The target was a DNA-binding MarR family transcriptional regulator.

Target sequence: MMRDEQEPAAASPETGVSAPGYSLDASAGHMLRRAHQRYQSMFQECAAGLGLTGPQFAALLRLSEMGRVTQNHLGRLAAMDSATVQGVVRRLVDRGLVQATADPQDRRIRILTITEAGAELLRAAQKAGRRANDSVLAPLSAVERRQLLAMLRRVAEG

Starting binder sequence: MTEGERLADEIKREIKARIQELFDADDEMSPGERKEAGEIFQGLVRLLYKVSKAEERARRERRQ

Predicted starting complex, target first:
Amino acid sequence: MMRDEQEPAAASPETGVSAPGYSLDASAGHMLRRAHQRYQSMFQECAAGLGLTGPQFAALLRLSEMGRVTQNHLGRLAAMDSATVQGVVRRLVDRGLVQATADPQDRRIRILTITEAGAELLRAAQKAGRRANDSVLAPLSAVERRQLLAMLRRVAEG
Amino acid sequence: MTEGERLADEIKREIKARIQELFDADDEMSPGERKEAGEIFQGLVRLLYKVSKAEERARRERRQ
Repeated sequence: MMRDEQEPAAASPETGVSAPGYSLDASAGHMLRRAHQRYQSMFQECAAGLGLTGPQFAALLRLSEMGRVTQNHLGRLAAMDSATVQGVVRRLVDRGLVQATADPQDRRIRILTITEAGAELLRAAQKAGRRANDSVLAPLSAVERRQLLAMLRRVAEG
Repeated sequence: MTEGERLADEIKREIKARIQELFDADDEMSPGERKEAGEIFQGLVRLLYKVSKAEERARRERRQ
């Protein structure tokens, strides 16, 4: 009795192969997602006691870099849609880390600045972030880390 | 500067000194110790905010 020699390599969950010429391990999208998940896990571990989410950390960092910005501008700088940035800002203001005031020229516009308390928490979060980055990038040499960051920047900016 | 403003400034310096101690010690902590230190850090940051608000109130009252 002969076996069917054309039995497909299982495109089943066991192999993960979905189509000829495409592999998840060769997919930039999949590999970026896996690396990002590792970063998120490391950041959560390194900054666990600080009570900051990733979006909140990003918002504080951008605000510290830019000084005074509108809420809409902060959303663009931190790659957040308007609903997300509104929620992030509300929580940061409630914690006293960010101050929001109305633009005297247009009261519909909120102007944001980081507070002294926010700057101190940001210092700790930046240290945790650097530790998380080092942990994620530990398999790479210094040269490889620079090359990776340069390539990621080019991909992200398009 | 009023006595309230001087007191707030002194308290802020003390809070910042405690913050700096935790910040400097972080490199030698275990992950569990860092989590606990982070919670203390968060509390000190909240106090710094509260003292800063009290200082602002005192400054506004002096101008009136």

All structures, and every verdict on whether binding rose or fell, were computed rather than measured.

## Mutant 1

With K12H, I19Y and D27Y adopted, the binder was predicted to hold the target far more loosely. In the starting design, which served as the baseline, K12 formed a salt bridge with target E116, I19 rested against target E120, and D27 paired with target K127 and R131. The mutant could not be placed reliably on the target. Removing complementary charges may have contributed, as may the bulkier ring at 19.

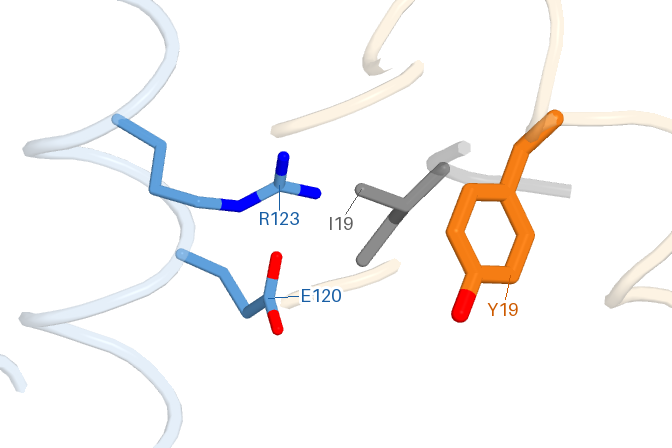
I19Y, overlaid on the earlier pose, near target E120 and R123, with the old side chain gray, the new one orange and target residues blue. These views use one predicted model apiece and draw its polar contacts as dashes; the text follows the consensus of the predictions, so the two can differ.

## Mutant 2

Versus the baseline, the F23H, D26E, Q42L, R46A mutant was probably a much weaker binder. F23 had lain against target R123, A124 and K127, and D26 had paired with target K127 and R131. Q42 had hydrogen-bonded to the target's G49 backbone and R95, while R46 had no lasting contact. No dependable complex emerged, so the loss could not be traced to one mutation.

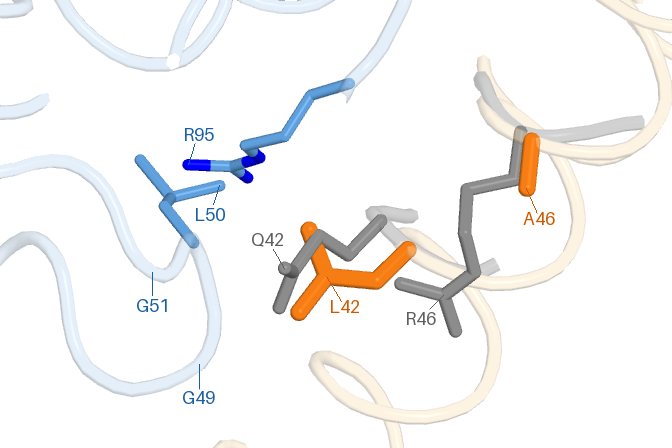
Q42L and R46A near target G49, L50, G51 and R95.

## Mutant 3

Engineering in Q20A, D24A, Q42M and Y49F gave the target a far looser predicted partner. Alanine could not reproduce Q20's hydrogen bond to target R123, nor methionine the polar contacts of Q42. D24 had only grazed target K127, and Y49 had leaned on target G96. The mutant's position was uncertain, leaving lost hydrogen bonds as only a possible cause.

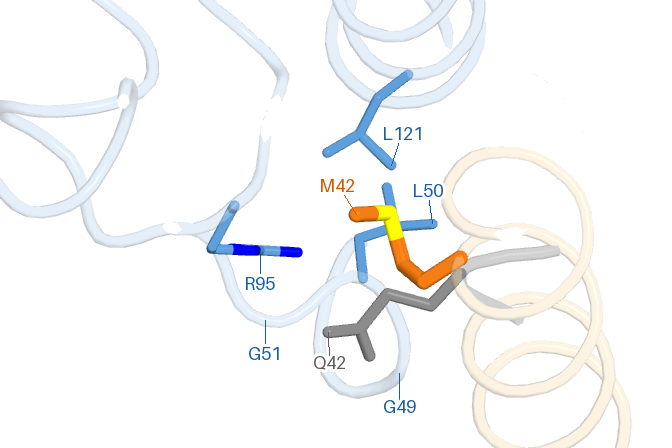
Q42M, overlaid on the earlier pose, near target G49, L50, R95 and L121.

## Mutant 4

In the F23Y, R46W mutant, the modelled interaction with the target was strengthened. Y23 kept phenylalanine's contacts with target R123, A124 and K127, including the backbone hydrogen bond to K127. W46 settled against target R95, where R46 had made no lasting contact. Replacing a positive charge with a ring that can lie along an arginine plausibly helped, although neither mutation was tested alone. Both entered the baseline.

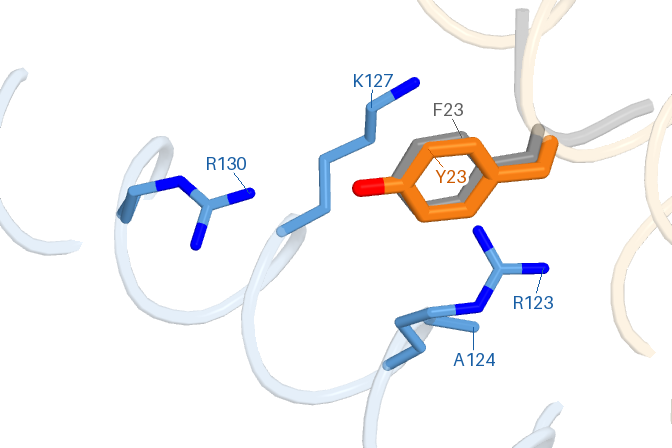
F23Y near target R123, A124, K127 and R130.

## Mutant 5

When Q20D, K35Q and E39S went ahead, the baseline was expected to remain the better binder. D20 turned the hydrogen bond with target R123 into a salt bridge, but also brought a negative charge close to target E120. Q35 still touched target A48. S39 kept the backbone hydrogen bond to target G49 but no longer nestled against it. Repulsion from E120 may have offset the new ion pair.

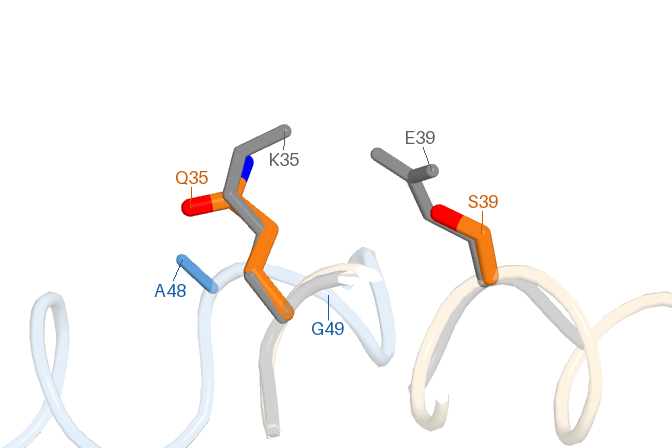
K35Q and E39S near target A48 and G49.

## Mutant 6

Once G38M and L48M were introduced, predicted binding became far looser. G38 had skimmed the target loop of A48, G49 and L50, while L48 had sat against target E116 and A117. No reliable pose was found. Glycine lets a helix approach a surface closely, so a long side chain at 38 may have crowded the loop.

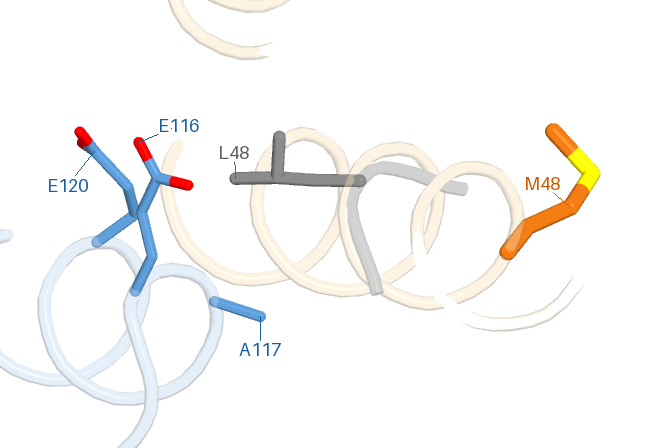
L48M, overlaid on the earlier pose, near target E116, A117 and E120.

## Mutant 7

Next to the baseline, the D26W, Q42A mutant was probably much the weaker binder. In the baseline, D26 touched target K127 and formed a salt bridge with R131, while Q42 hydrogen-bonded to target R95 and the backbone of G49 and L50. Neither replacement could offer the same chemistry, but without a trustworthy model of the complex, their effects could not be separated.

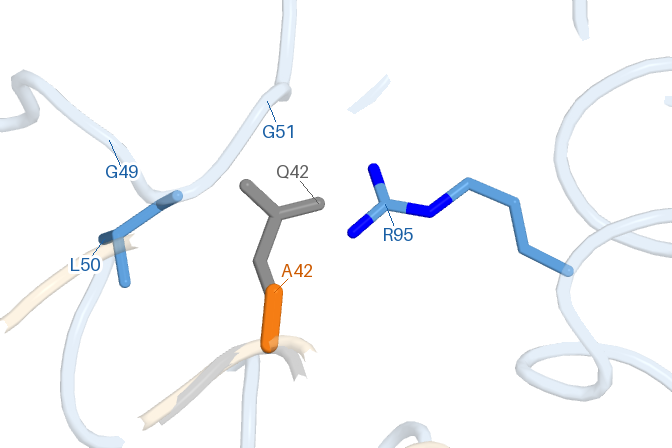
Q42A near target G49, L50, G51 and R95.

## Mutant 8

With K35D, Q42R and Y49H built in, the target was predicted to find the binder a far looser partner. R42 lay along target G49, L50 and G51, but lost glutamine's hydrogen bonds and placed a positive charge near target R95, a likely source of repulsion. D35 only brushed target A48 and G49, and binder E39 no longer rested on G49. H49 retained the contact with target G96.

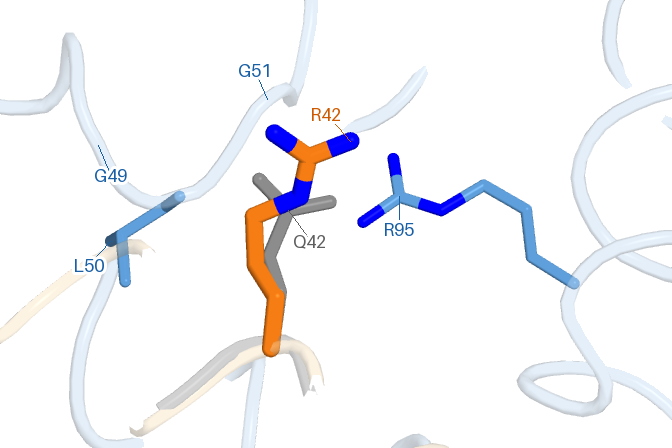
Q42R near target G49, L50, G51 and R95.

## Mutant 9

In the D26W, E39R, F41V mutant, the computed interaction was greatly weakened. W26 touched target L50 and K127 but gave up the salt bridge to R131. R39 held the backbone hydrogen bond to target G49, though both it and binder Q42 lost their snug fit there. V41 reached only target L50, whereas F41 had also reached E120, L121 and A124.

Binder Y23 gained hydrogen bonds to the backbone of target E120 and A124, and binder L48 met E120. These gains evidently fell short, perhaps because the salt bridge was gone.

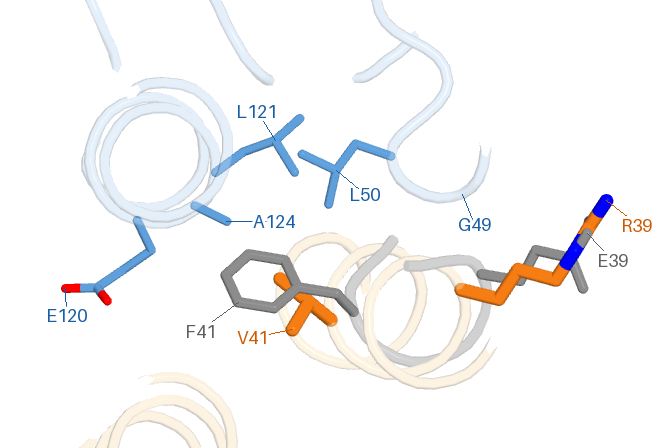
F41V and E39R near target G49, L50, E120, L121 and A124.

## Mutant 10

With G38M, Q42W and W46R in place, the baseline was predicted to be the better binder by far. The mutant had no well-defined pose. It added bulk at 38 and 42, both facing the target's G49 and L50, and removed the tryptophan that had rested on target R95. Crowding at the loop and the return of a positive charge were both plausible costs.

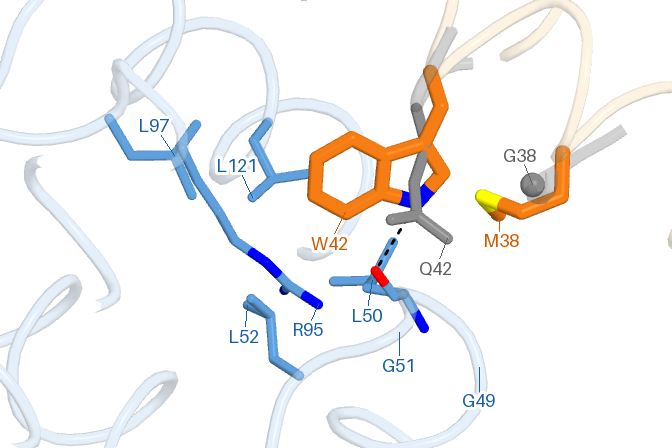
Q42W and G38M near target G49, L50, G51 and R95.

## Mutant 11

After Q20E and Y23S were adopted, the binder was expected to bind far more loosely. E20 made no lasting contact, despite a charge that might have suited Q20's partner, target R123. S23 preserved the backbone hydrogen bond to target K127 but lost the ring's contacts with R123, A124 and K127. The backbone bond was apparently no substitute for side chains covering this helix.

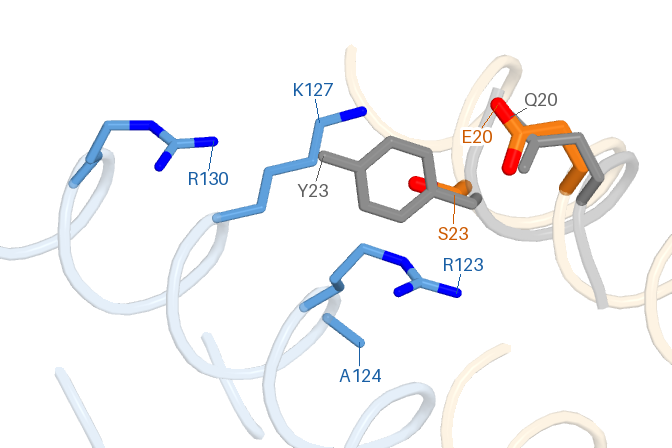
Y23S and Q20E near target R123, A124, K127 and R130.

## Mutant 12

Against the baseline, the Q20E, Y23L, F41Y, L48R mutant was probably a far weaker binder. It changed the residues that had met target R123, added a hydroxyl to the ring beside target L50 and L121, and put a charge where leucine had touched target E116 and A117. Its placement was too uncertain to show which change mattered.

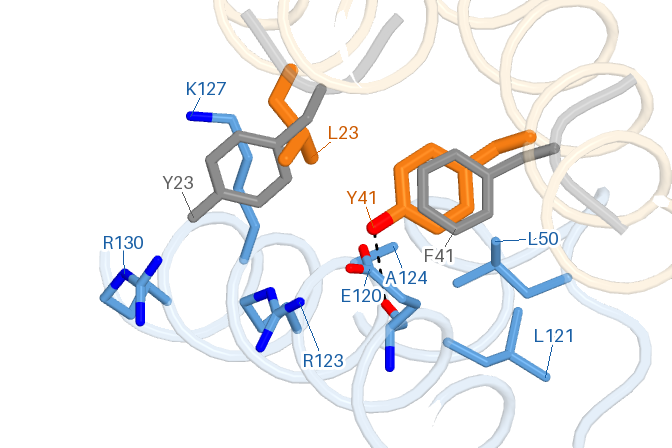
F41Y and Y23L near target L50, L121, R123, A124 and K127.

## Mutant 13

Engineering in I19V, K35Y, E39P and F41G made the binder a much looser partner in the prediction. The original residues had touched target E120, A48, G49 and the patch around L50, respectively. No credible complex was obtained. Proline and glycine both tend to destabilize helices, so the binder's second helix may have suffered, and proline also lacks a backbone hydrogen to donate.

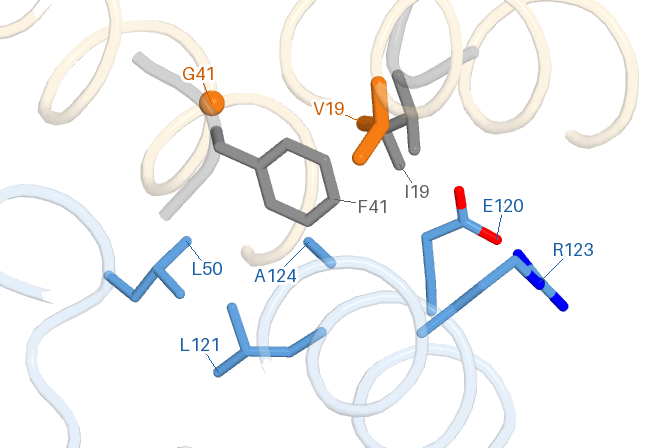
F41G and I19V near target L50, E120, L121 and A124.

## Mutant 14

In the D27E, Q42H, Y49T mutant, the predicted interaction was sharply weakened. Glutamate kept the charge that had paired D27 with target K127 and R131, but lengthened its reach. Histidine put a rigid ring beside the target's G49 loop, and threonine removed the ring that had met target G96. With no reliable pose, the cause remained open.

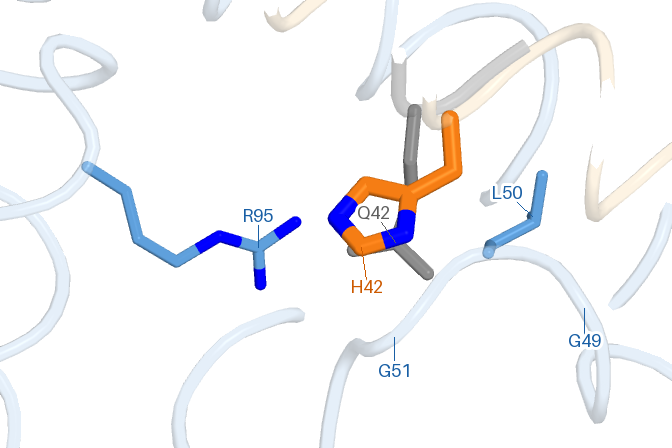
Q42H near target G49, L50, G51 and R95.

## Mutant 15

When K12Y, K35I, G38Y and V45M went ahead, the baseline was expected to stay far ahead as a binder. Y12 could not form lysine's salt bridge with target E116, and I35 replaced the lysine touching target A48. Larger residues arrived at 38, facing the loop, and at 45, where valine had met target A117 and L121. The mutant could not be positioned with confidence, possibly because of crowding.

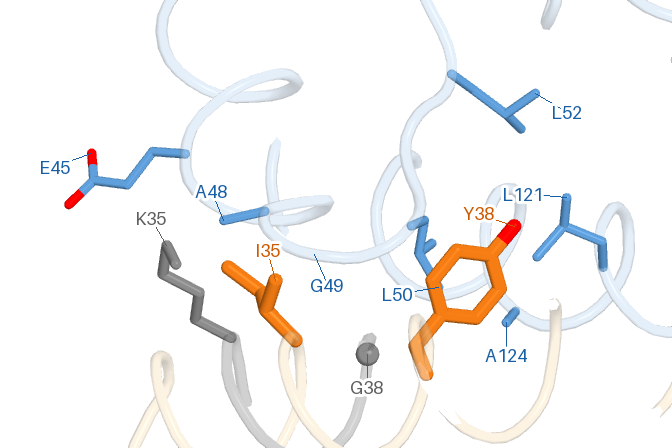
G38Y and K35I, overlaid on the earlier pose, near target A48, G49 and L50.

## Mutant 16

With D26Y, K35R, F41Q and L48M adopted, modelled binding was far looser. Y26 removed the charge that had paired with target R131, and Q41 put a polar group where phenylalanine had met target L50 and L121. The mutations at 35 and 48 were chemically milder. Again no dependable pose appeared, though the result fitted a preference for aspartate at 26.

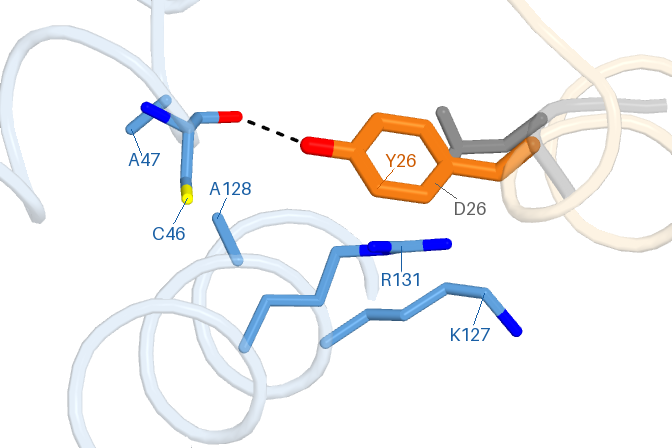
D26Y near target K127, A128 and R131.

## Mutant 17

Versus the baseline, the I19L, E28S, E39R, F41V mutant was probably the stronger binder. L19 still rested on target E120, and position 28 stayed free of lasting contacts. As in mutant 9, R39 kept only the backbone hydrogen bond to target G49, and V41 touched only L50. Binder Y23 eased off target K127 but hydrogen-bonded to E120 and its backbone, while binder V45 also reached E120.

E39R and F41V had accompanied a large predicted loss in mutant 9. This pointed to D26W as the liability there, although I19L or E28S could also have made the difference. All four mutations joined the baseline.

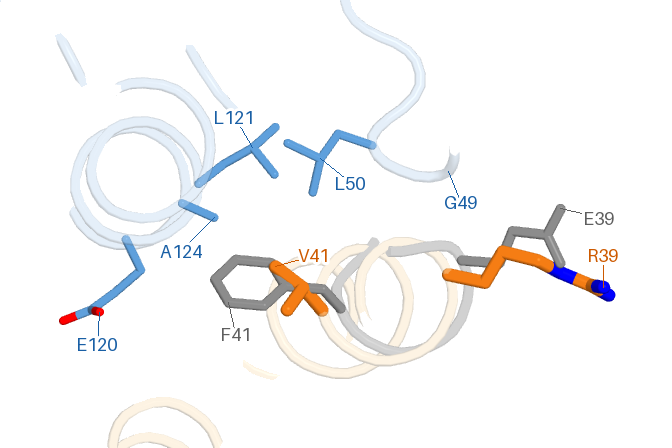
F41V and E39R near target G49, L50, E120, L121 and A124.

## Mutant 18

With I40E, Q42A and V45A engineered in, the target was predicted to find the binder a tighter partner. Position 40 had no lasting contact before or after. A42 stayed against target L50 but lost the hydrogen bonds to G49 and R95. A45 only grazed target A117 and L121, and left E120. Binder Y23 regained target K127 while losing its E120 hydrogen bonds and its contact with A124.

These mostly reduced contacts did not explain the gain. The outcome did show that Q42's hydrogen bonds were dispensable in this setting, casting further suspicion on D26W in mutant 7. All three mutations were kept.

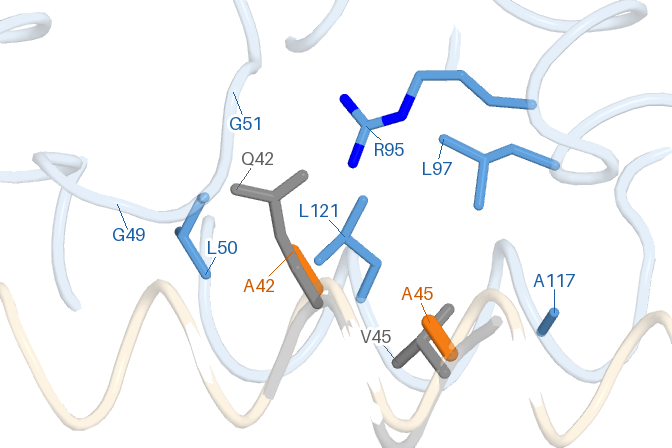
Q42A and V45A near target G49, L50, R95, A117 and L121.

## What the predictions favored

Mutant 18 was the best design, with a confidently modelled interface and far better predicted binding than the start. It carried I19L, F23Y, E28S, E39R, I40E, F41V, Q42A, V45A and R46W.

Final binder sequence: MTEGERLADEIKREIKARLQELYDADDSMSPGERKEAGREVAGLAWLLYKVSKAEERARRERRQ

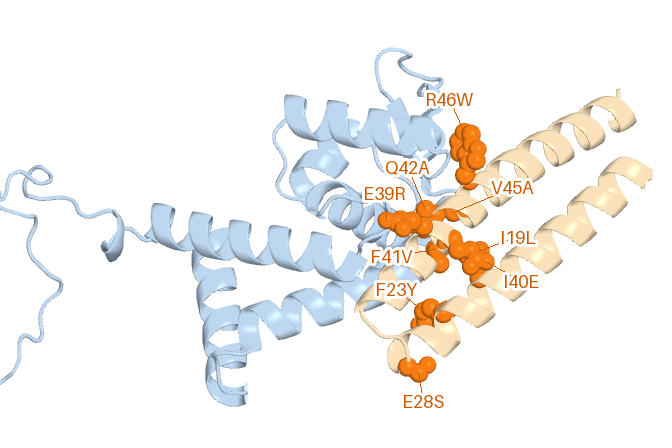
The final complex, with the target pale blue, the binder pale orange and side chains that differ from the start as orange spheres.

On the binder's first helix, the predictions favored complementary charges: K12 and K16 opposite target E116, and D26 and D27 opposite target K127 and R131. Between them sat an aliphatic residue at 19 against target E120, a neutral hydrogen-bonding Q20 at R123, and an aromatic ring at 23 along R123 and K127.

On the second helix, they favored compact residues facing the target's loop and neighbouring helix: glycine at 38, valine at 41 and alanine at 42 and 45. Larger side chains lay around these, with K35 at target A48, R39 at G49, W46 at R95, L48 at E116 and A117, and Y49 at G96.

The predictions argued against replacing D26, adding bulk at 38, losing the ring at 23, breaking the helix, or placing like charges near target E120 or R95. Because every mutant combined several mutations, these preferences remained inferences about individual positions.